Mutating a minibinder against a Lactobacillus intestinalis protein

The target is a pyridoxamine 5'-phosphate oxidase family protein from Lactobacillus intestinalis.

Target sequence: MRKEIPVLTDDLIKEKFLDIIVASFQTMIFATIDDNNHGHSNAADIELRDGEKLVFSTIVNGAFYNRLKKHPYISITGLKGDKTMNSLAFTVNGKVKEVDSSYLNKIYETHPEMKDIDATDPDSSKDTLRPFAIEPIDGQVYY

Starting binder sequence: MIKLVFKDGEVYLEVDPDATEEEIDRFLDRQADLYRREAGMTEELGEALRRFLRQPGRIRRRPR

The predicted pose of the binder on its target:
């Protein structure tokens, strides 16, 4: 039996796609709602994958942070390509939850450049950032 | 239009009712290439991806 050729499953394909999101899409669009059911979008990065979770961070008590805490559902969309109408696109819809500070440590270990950013931006530091995880509900990929 | 969909623990293709076999094959080739280049899947796994998605019930046509 050859263990280096894994059996292809729904979970493996999904896991590999989540790796593509983290590795290949730098900045993507995060969509959330406010208390009036109005949509908001902002640009942000997914920093790492932990199992099925997509992990990012945001500044505590900002508008985005507050929307996530009150309305814990998110849609993220990425677009990648060298031409306009034929670009690869994905959408992932998920539930979002603030996660333990150990995830922020993992982010800094994975992205050591964040220490340099902290040194030059007083609003960006381990003290002001909070980590969140997205648990995907569904998603799609198309050209 | 052809989409790769992740929903309810399943992975499948959702296709327009008039999608041709050539369009589906082209989409599958592009997906295999994507996974090979960006997720480190081997060529054998790329072929396995095409075979997996060609199983019964994995290509679902939208109603007209």
């Amino acid at each position: 039996m050859r263990k280096e050729i894994p059996v292809l499953t729904d979970d493996l394909i999904k896991e590999k796609f989540l790796d593509i999101i983290v590795a290949s899409f730098q900045t993507m669009i995060f969509a959330t709602i406010d208390d009036n059911n109005h949509g908001h979008s902002n640009a942000a990065d997914i920093e790492l994958r932990d199992g099925e979770k997509l992990v990012f961070s945001t500044i505590v008590n900002g508008a985005f942070y507050n929307r996530l805490k009150k309305h814990p559902y998110i849609s993220i969309t990425g677009l990648k390509g060298d031409k306009t109408m034929n670009s690869l696109a994905f959408t992932v819809n998920g539930k979002v939850k603030e996660v333990d500070s150990s995830y922020l440590n993992k982010i800094y270990e994975t992205h050591p450049e964040m220490k340099d950013i902290d040194a030059t931006d007083p609003d960006s530091s381990k003290d002001t950032l909070r980590p969140f995880a997205i648990e995907p509900i569904d998603g799609q990929v198309y050209y | 239009m052809i989409k790769l969909v992740f929903k309810d623990g399943e992975v499948y293709l959702e296709v327009d009712p008039d999608a041709t076999e050539e369009e589906i094959d082209r989409f599958l080739d592009r997906q295999a290439d994507l996974y090979r280049r960006e997720a480190g899947m081997t060529e054998e796994l790329g072929e396995a991806l095409r075979r997996f998605l060609r199983q019964p019930g994995r290509i679902r046509r939208r109603p007209r």

All structures and binding effects here come from computed models of the complex, not from measurements.

The first mutant changes binder leucine 4 to valine and alanine 39 to leucine. In the starting design, our baseline, Leu4 pairs its backbone with target Val141, and Ala39, in a loop, rests on target Lys16 and Ile20. Predicted affinity is lower. Val4 keeps the pairing and Leu39 adds target Asp19, but binder Tyr35 loses target Ile13 and Phe17. The larger loop residue may displace the tyrosine, though either mutation could be responsible.

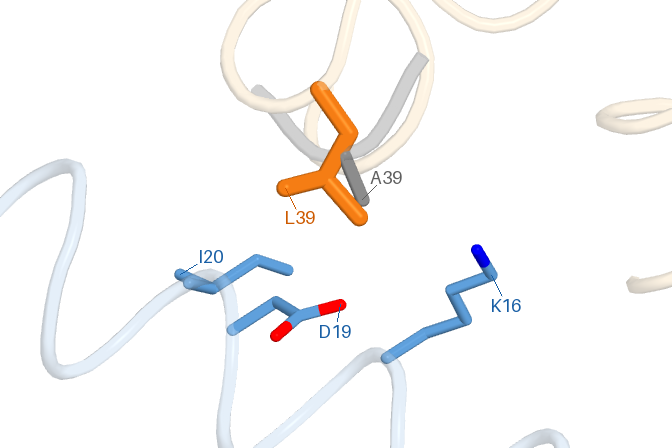
Alanine 39 to leucine beside target Lys16, Asp19 and Ile20, with the old side chain gray, the new one orange and target residues blue. Only one of the repeated predictions is pictured each time, with dashes for its possible hydrogen bonds; some don't hold up in repeat predictions, and the text doesn't count them.

Next, alanine 39 to lysine alone replaces the methyl group that sits against target Lys16 and Ile20. This is predicted to weaken binding. Lys39 finds no lasting partner, and binder Tyr35 again stops packing against target Ile13 and Phe17. Together with the leucine result, this suggests the spot suits a small side chain.

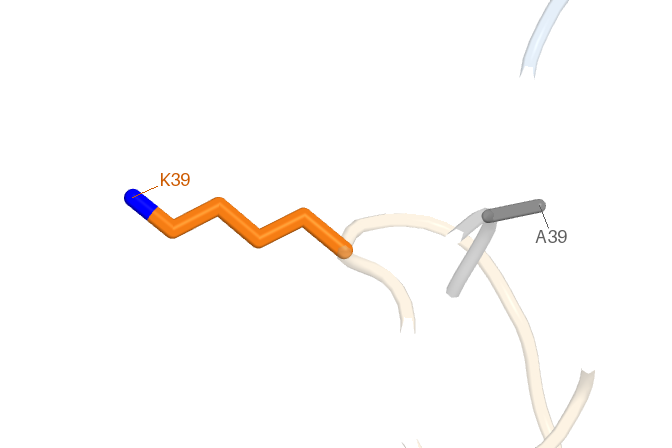
Alanine 39 to lysine, with the old binder laid onto the new pose and no target residue near enough to draw.

Leucine 4 to isoleucine is paired with lysine 7 to alanine. Both lie in the binder's first strand, Leu4 bonded to the backbone of target Val141 and Lys7 lying against target Asp138. The mutant is a much poorer predicted binder. The backbone bond survives, but Ala7 only grazes target Ile137 and Asp138. Removing a positive charge beside the aspartate may hurt, as may a branched isoleucine in the strand.

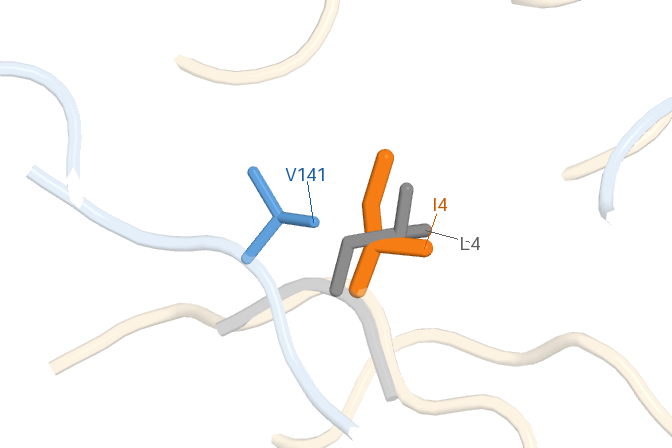
Leucine 4 to isoleucine, shown with target Val141.

A triple mutant takes leucine 4 to methionine, phenylalanine 6 to tyrosine and leucine 49 to aspartate. Leu4 and Phe6 pair with the target strand at Val141 and Gly139, and the Phe6 ring meets target Ile13, Lys14 and Phe17. Leu49, in the second helix, covers target Leu8 and Ile13. The set is predicted to destabilize the complex. Met4 gains target Ile13, while Tyr6 hydrogen-bonds to target Lys14 but leaves Ile13 and Phe17. Asp49 hardly reaches the target. Polar groups probably suit this hydrophobic patch poorly.

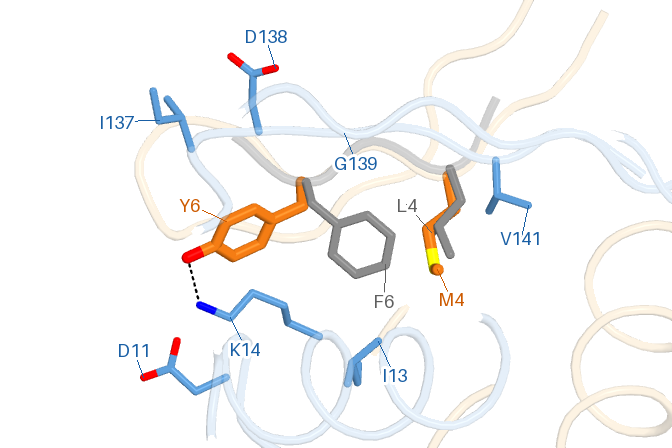
Phenylalanine 6 to tyrosine and leucine 4 to methionine, near target Ile13, Lys14, Ile137, Asp138, Gly139 and Val141.

Another mutant combines glutamate 10 to histidine, tyrosine 35 to valine and arginine 58 to lysine. Binder Glu10 only brushes target Asp10, with which Arg58 forms a salt bridge. Tyr35, in the first helix, lies across target Ile13, Lys16, Phe17 and Ile20 and hydrogen-bonds to the Ile13 backbone. The mutant is inferior by the score. His10 stays marginal and Lys58 keeps the bridge, but Val35 just grazes target Ile20, making the missing ring the likeliest cause.

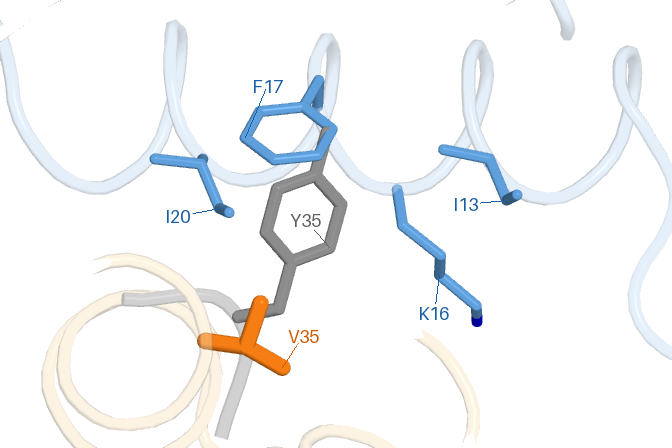
Tyrosine 35 to valine, facing target Ile13, Lys16, Phe17 and Ile20.

Methionine 1 to phenylalanine, phenylalanine 6 to histidine and glutamate 38 to phenylalanine come together. Met1 touches target Tyr142, Phe6 sits by target Ile13, Lys14 and Phe17, and Glu38 leans on target Ile20 while hydrogen-bonding to Ser24. Predicted affinity falls. His6 keeps the old contacts, but neither new phenylalanine settles against the target. Binder Arg30 and Gln31 also lose hydrogen bonds to target Tyr143. Lost polar contacts may contribute, without pointing to any one mutation.

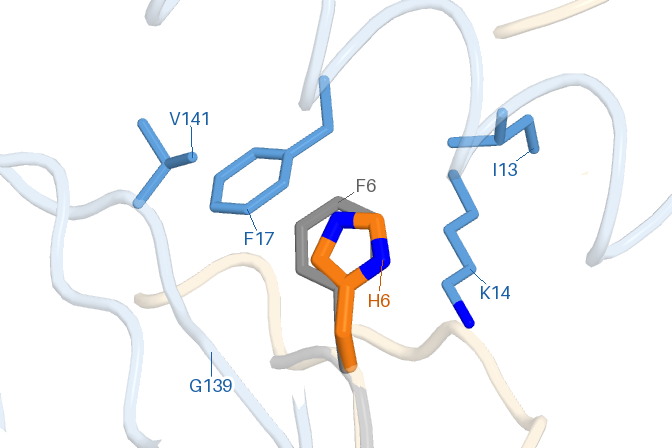
Phenylalanine 6 to histidine among target Ile13, Lys14, Phe17, Gly139 and Val141.

Glutamate 38 to methionine is tested with alanine 39 to lysine, altering the neighbors that cover target Lys16, Ile20 and Ser24. This is a poorer predicted binder. Met38 contacts target Asp19, Ile20 and Ala23 but cannot keep the Ser24 hydrogen bond, and Lys39 again has no stable contact. Since the lysine is unfavorable alone, the methionine's share is unclear.

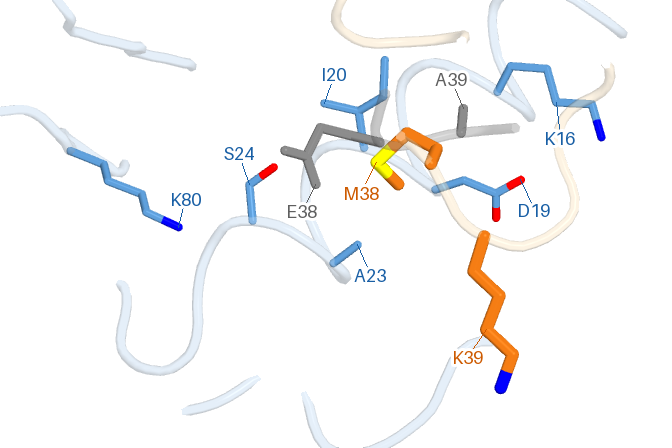
Glutamate 38 to methionine and alanine 39 to lysine, near target Lys16, Asp19, Ile20, Ala23, Ser24 and Lys80.

Leucine 53 to phenylalanine changes a second-helix residue with no consistent target contact. It is predicted to strengthen binding, and this mutant becomes the baseline. Phe53 has no steady contact either, but binder Phe6 now reaches target Val92 and Pro136, and binder Glu47 meets target Ile5. The benefit may be indirect, through repacking within the binder.

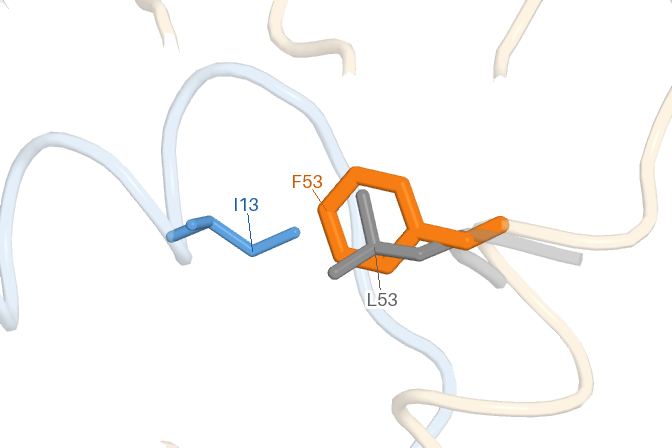
Leucine 53 to phenylalanine, shown with target Ile13.

Isoleucine 2 to lysine is combined with leucine 45 to tyrosine. Ile2 skims target Val141 and Tyr142, and Leu45 has no regular partner in this baseline. The pair is inferior by the score. Lys2 remains peripheral and Tyr45 gains target Leu8, but binder Gln31 loses its bond to target Tyr143 and Tyr35 slips off target Ile13. The local gain may come at the cost of fit along the first helix.

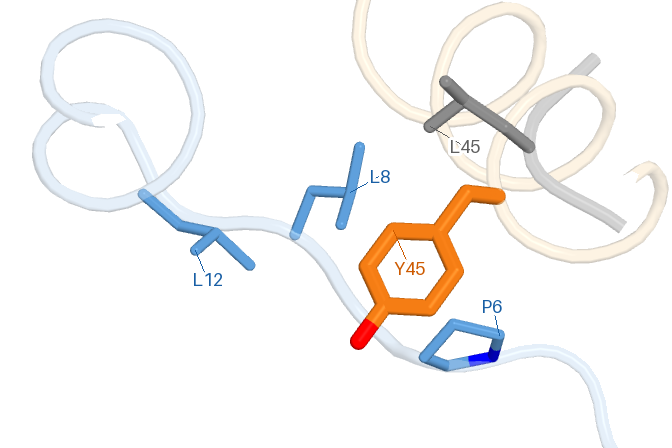
Leucine 45 to tyrosine near target Pro6, Leu8 and Leu12.

Glutamine 31 to tyrosine replaces a first-helix side chain that hydrogen-bonds to target Tyr143. The mutation is predicted to destabilize the complex. Tyr31 meets target Ile20 and Val141 and has a backbone hydrogen bond to Tyr143, but binder Tyr35, Glu38 and Ala39 lose target Ile13, Ile20 and Lys16, respectively. The bulky ring may prop the helix away.

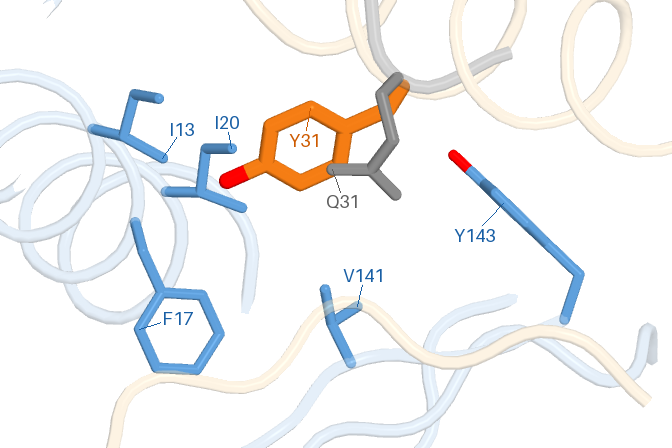
Glutamine 31 to tyrosine among target Ile13, Phe17, Ile20, Val141 and Tyr143.

Glutamine 31 to methionine, with arginine 51 to alanine, replaces the same partner of target Tyr143 and a second-helix residue resting on target Ile5. Predicted affinity is higher, and both mutations enter the baseline. Met31 lies against target Val141 without the hydrogen bond, while Ala51 leaves the interface. A flexible nonpolar chain may fit where a rigid ring does not, although the alanine could also account for the gain.

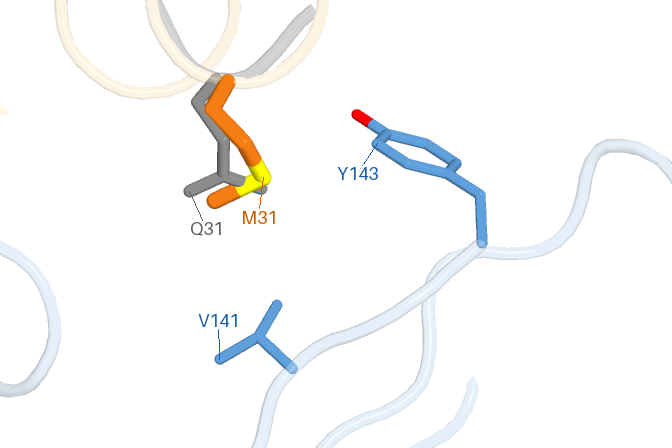
Glutamine 31 to methionine beside target Val141 and Tyr143.

The next mutant carries methionine 1 to leucine, glutamate 38 to lysine and glutamate 44 to tyrosine. Met1 touches target Tyr142 and Glu44 touches target Ile5. Glu38, besides contacting target Ile20 and Ser24, now forms a salt bridge with target Lys80. The combination is predicted to weaken binding. Leu1 keeps its contact and Tyr44 moves to target Lys3, while Lys38 gives up the glutamate's interactions and brings a positive charge near Lys80. That reversal is the most plausible cost.

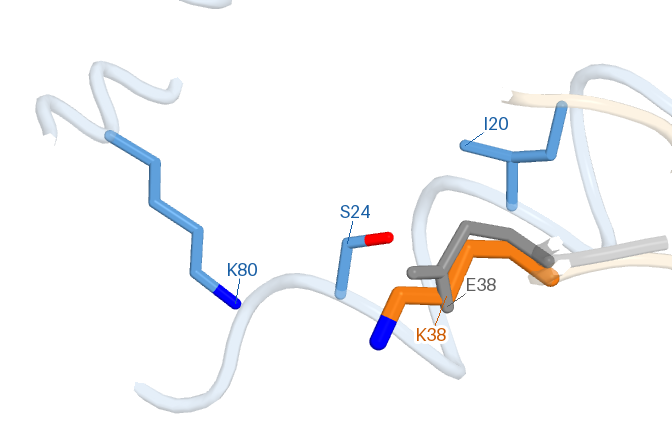
Glutamate 38 to lysine near target Ile20, Ser24 and Lys80.

Leucine 34 to methionine comes with phenylalanine 53 to tyrosine. Leu34, in the first helix, sits against target Ile20 and Leu88, and Phe53 is at the edge of contact with target Ile13. Predicted affinity is far lower. Both new residues keep essentially the same target neighbors, so the contacts do not explain the drop.

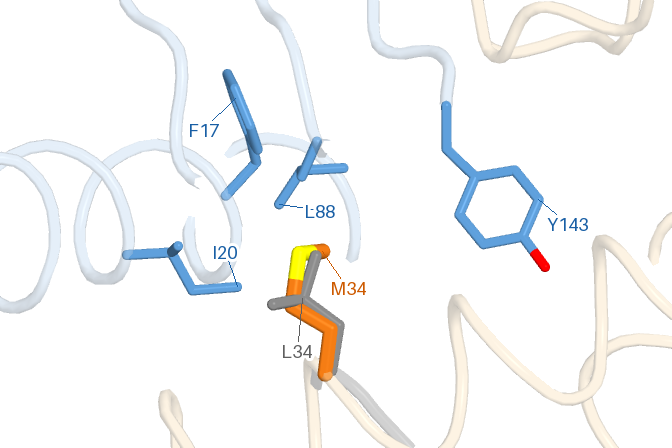
Leucine 34 to methionine, shown with target Phe17, Ile20, Leu88 and Tyr143.

Valine 5 to tyrosine is paired with methionine 41 to isoleucine. Val5 lightly touches target Gly139 and Gln140, and Met41, in the loop between the helices, rests on target Lys16. The mutant is markedly inferior by the score. Tyr5 hydrogen-bonds to target Gln140 and Ile41 retains Lys16, but binder Lys3, Phe27 and Ala39 lose their packing against target Gln140, Tyr143 and Lys16. The tyrosine may crowd out its lysine neighbor, or the branched isoleucine may distort the loop.

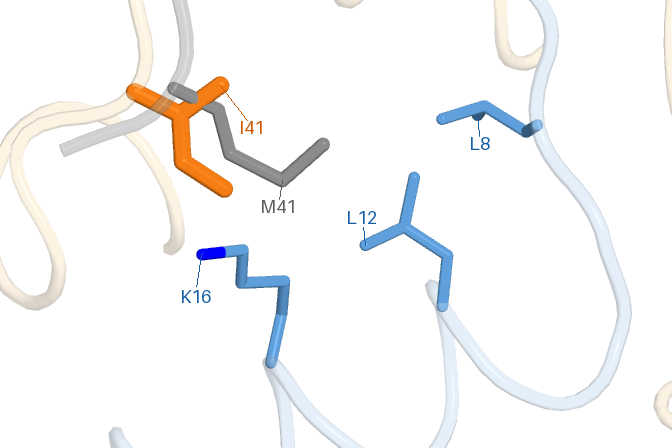
Methionine 41 to isoleucine near target Leu8, Leu12 and Lys16.

Phenylalanine 6 to leucine, phenylalanine 27 to leucine and tyrosine 35 to arginine replace aromatic residues. In this baseline Phe6 contacts target Lys14 and Gly139, Phe27 contacts target Tyr143, and Tyr35 spans target Lys16, Phe17 and Ile20 while bonding to the Ile13 backbone. The set is predicted to destabilize the complex severely. The binder shifts on the target, though both leucines stay in contact. Arg35 forms a salt bridge with target Asp19 but sits near the positive target Lys16 and Arg49. As with valine, losing the tyrosine's hydrophobic coverage probably matters.

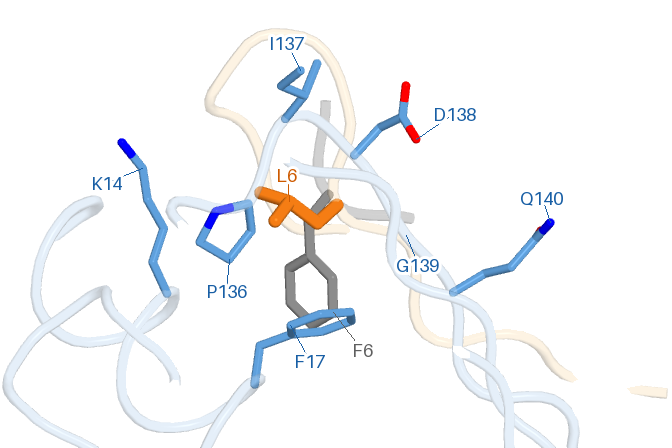
Phenylalanine 6 to leucine, with target Lys14, Phe17 and the stretch from Pro136 to Gln140.

Methionine 41 to phenylalanine, leucine 45 to methionine and leucine 49 to phenylalanine are made together. Met41 rests on target Lys16, and both leucines touch target Leu8. This mutant is a better predicted binder and becomes the baseline. Phe41 bridges target Leu8 and Lys16, Met45 reaches target Pro6, and Phe49 joins binder Phe53 on target Ile13. Binder Glu44 also gains a salt bridge to target Lys3. Larger nonpolar side chains seem to cover this surface more fully, though none is tested alone.

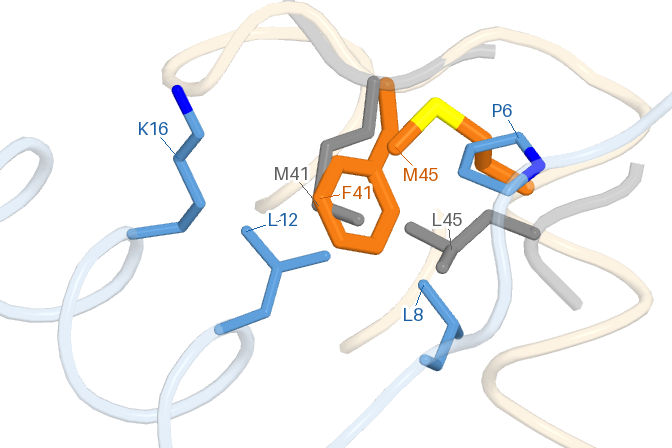
Methionine 41 to phenylalanine and leucine 45 to methionine, beside target Pro6, Leu8, Leu12 and Lys16.

Leucine 34 to methionine is now tested alone, at the position against target Ile20 and Leu88. Predicted affinity is essentially unchanged, and the baseline keeps leucine. Met34 holds those contacts and adds target Phe17. Its tolerance here suggests that Tyr53 drove the earlier large drop, perhaps by burying a hydroxyl, although the baseline has since changed.

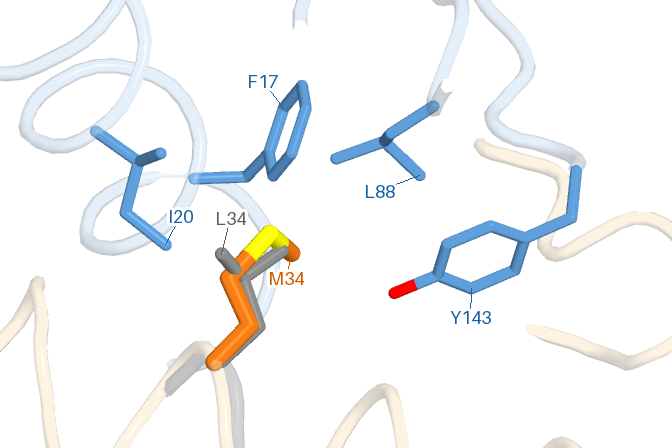
Leucine 34 to methionine among target Phe17, Ile20, Leu88 and Tyr143.

The best design carries Met31, Phe41, Met45, Phe49, Ala51 and Phe53. It is a far better predicted binder than the starting design, and its modelled interface is confident.

Final binder sequence: MIKLVFKDGEVYLEVDPDATEEEIDRFLDRMADLYRREAGFTEEMGEAFRAFFRQPGRIRRRPR

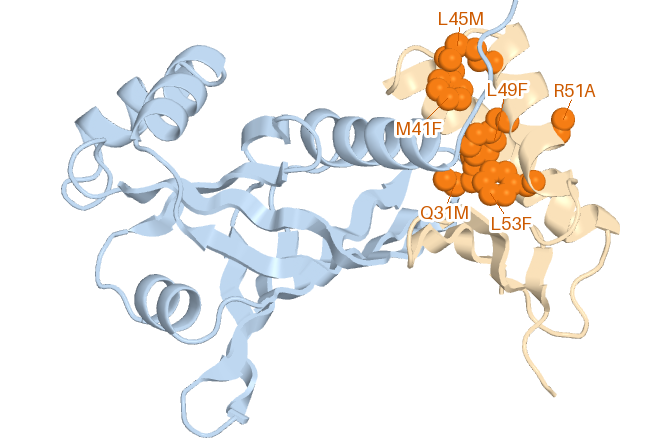
The whole final complex, with the target pale blue, the binder pale orange and side chains that differ from the start as orange spheres.

The predictions favor a binder that pairs a strand with the target and covers the adjacent hydrophobic surface. Binder Leu4 and Phe6 supply backbone bonds to target Val141 and Gly139, and Tyr35 lies across target Ile13, Lys16, Phe17 and Ile20. Nearby, the models favor methionine at binder position 31 against target Val141, leucine or methionine at 34, and a small alanine at 39. The target's Pro6, Leu8 and Ile13 appear to suit large nonpolar residues, here binder Phe41, Met45, Phe49, Phe52 and Phe53. Around the edge, the favored design keeps binder Lys7 by target Asp138, Glu38 by target Ser24 and Lys80, Glu44 by target Lys3, and Arg58 by target Asp10.

The clearest things to avoid are lysine at binder position 39 and tyrosine at 31, each predicted to weaken binding alone. Combined mutants also argue, less directly, against replacing Tyr35 or Glu38, shortening Lys7, or putting polar groups at 6, 49 or 53. A new contact does not by itself raise predicted affinity, particularly when neighboring residues lose theirs.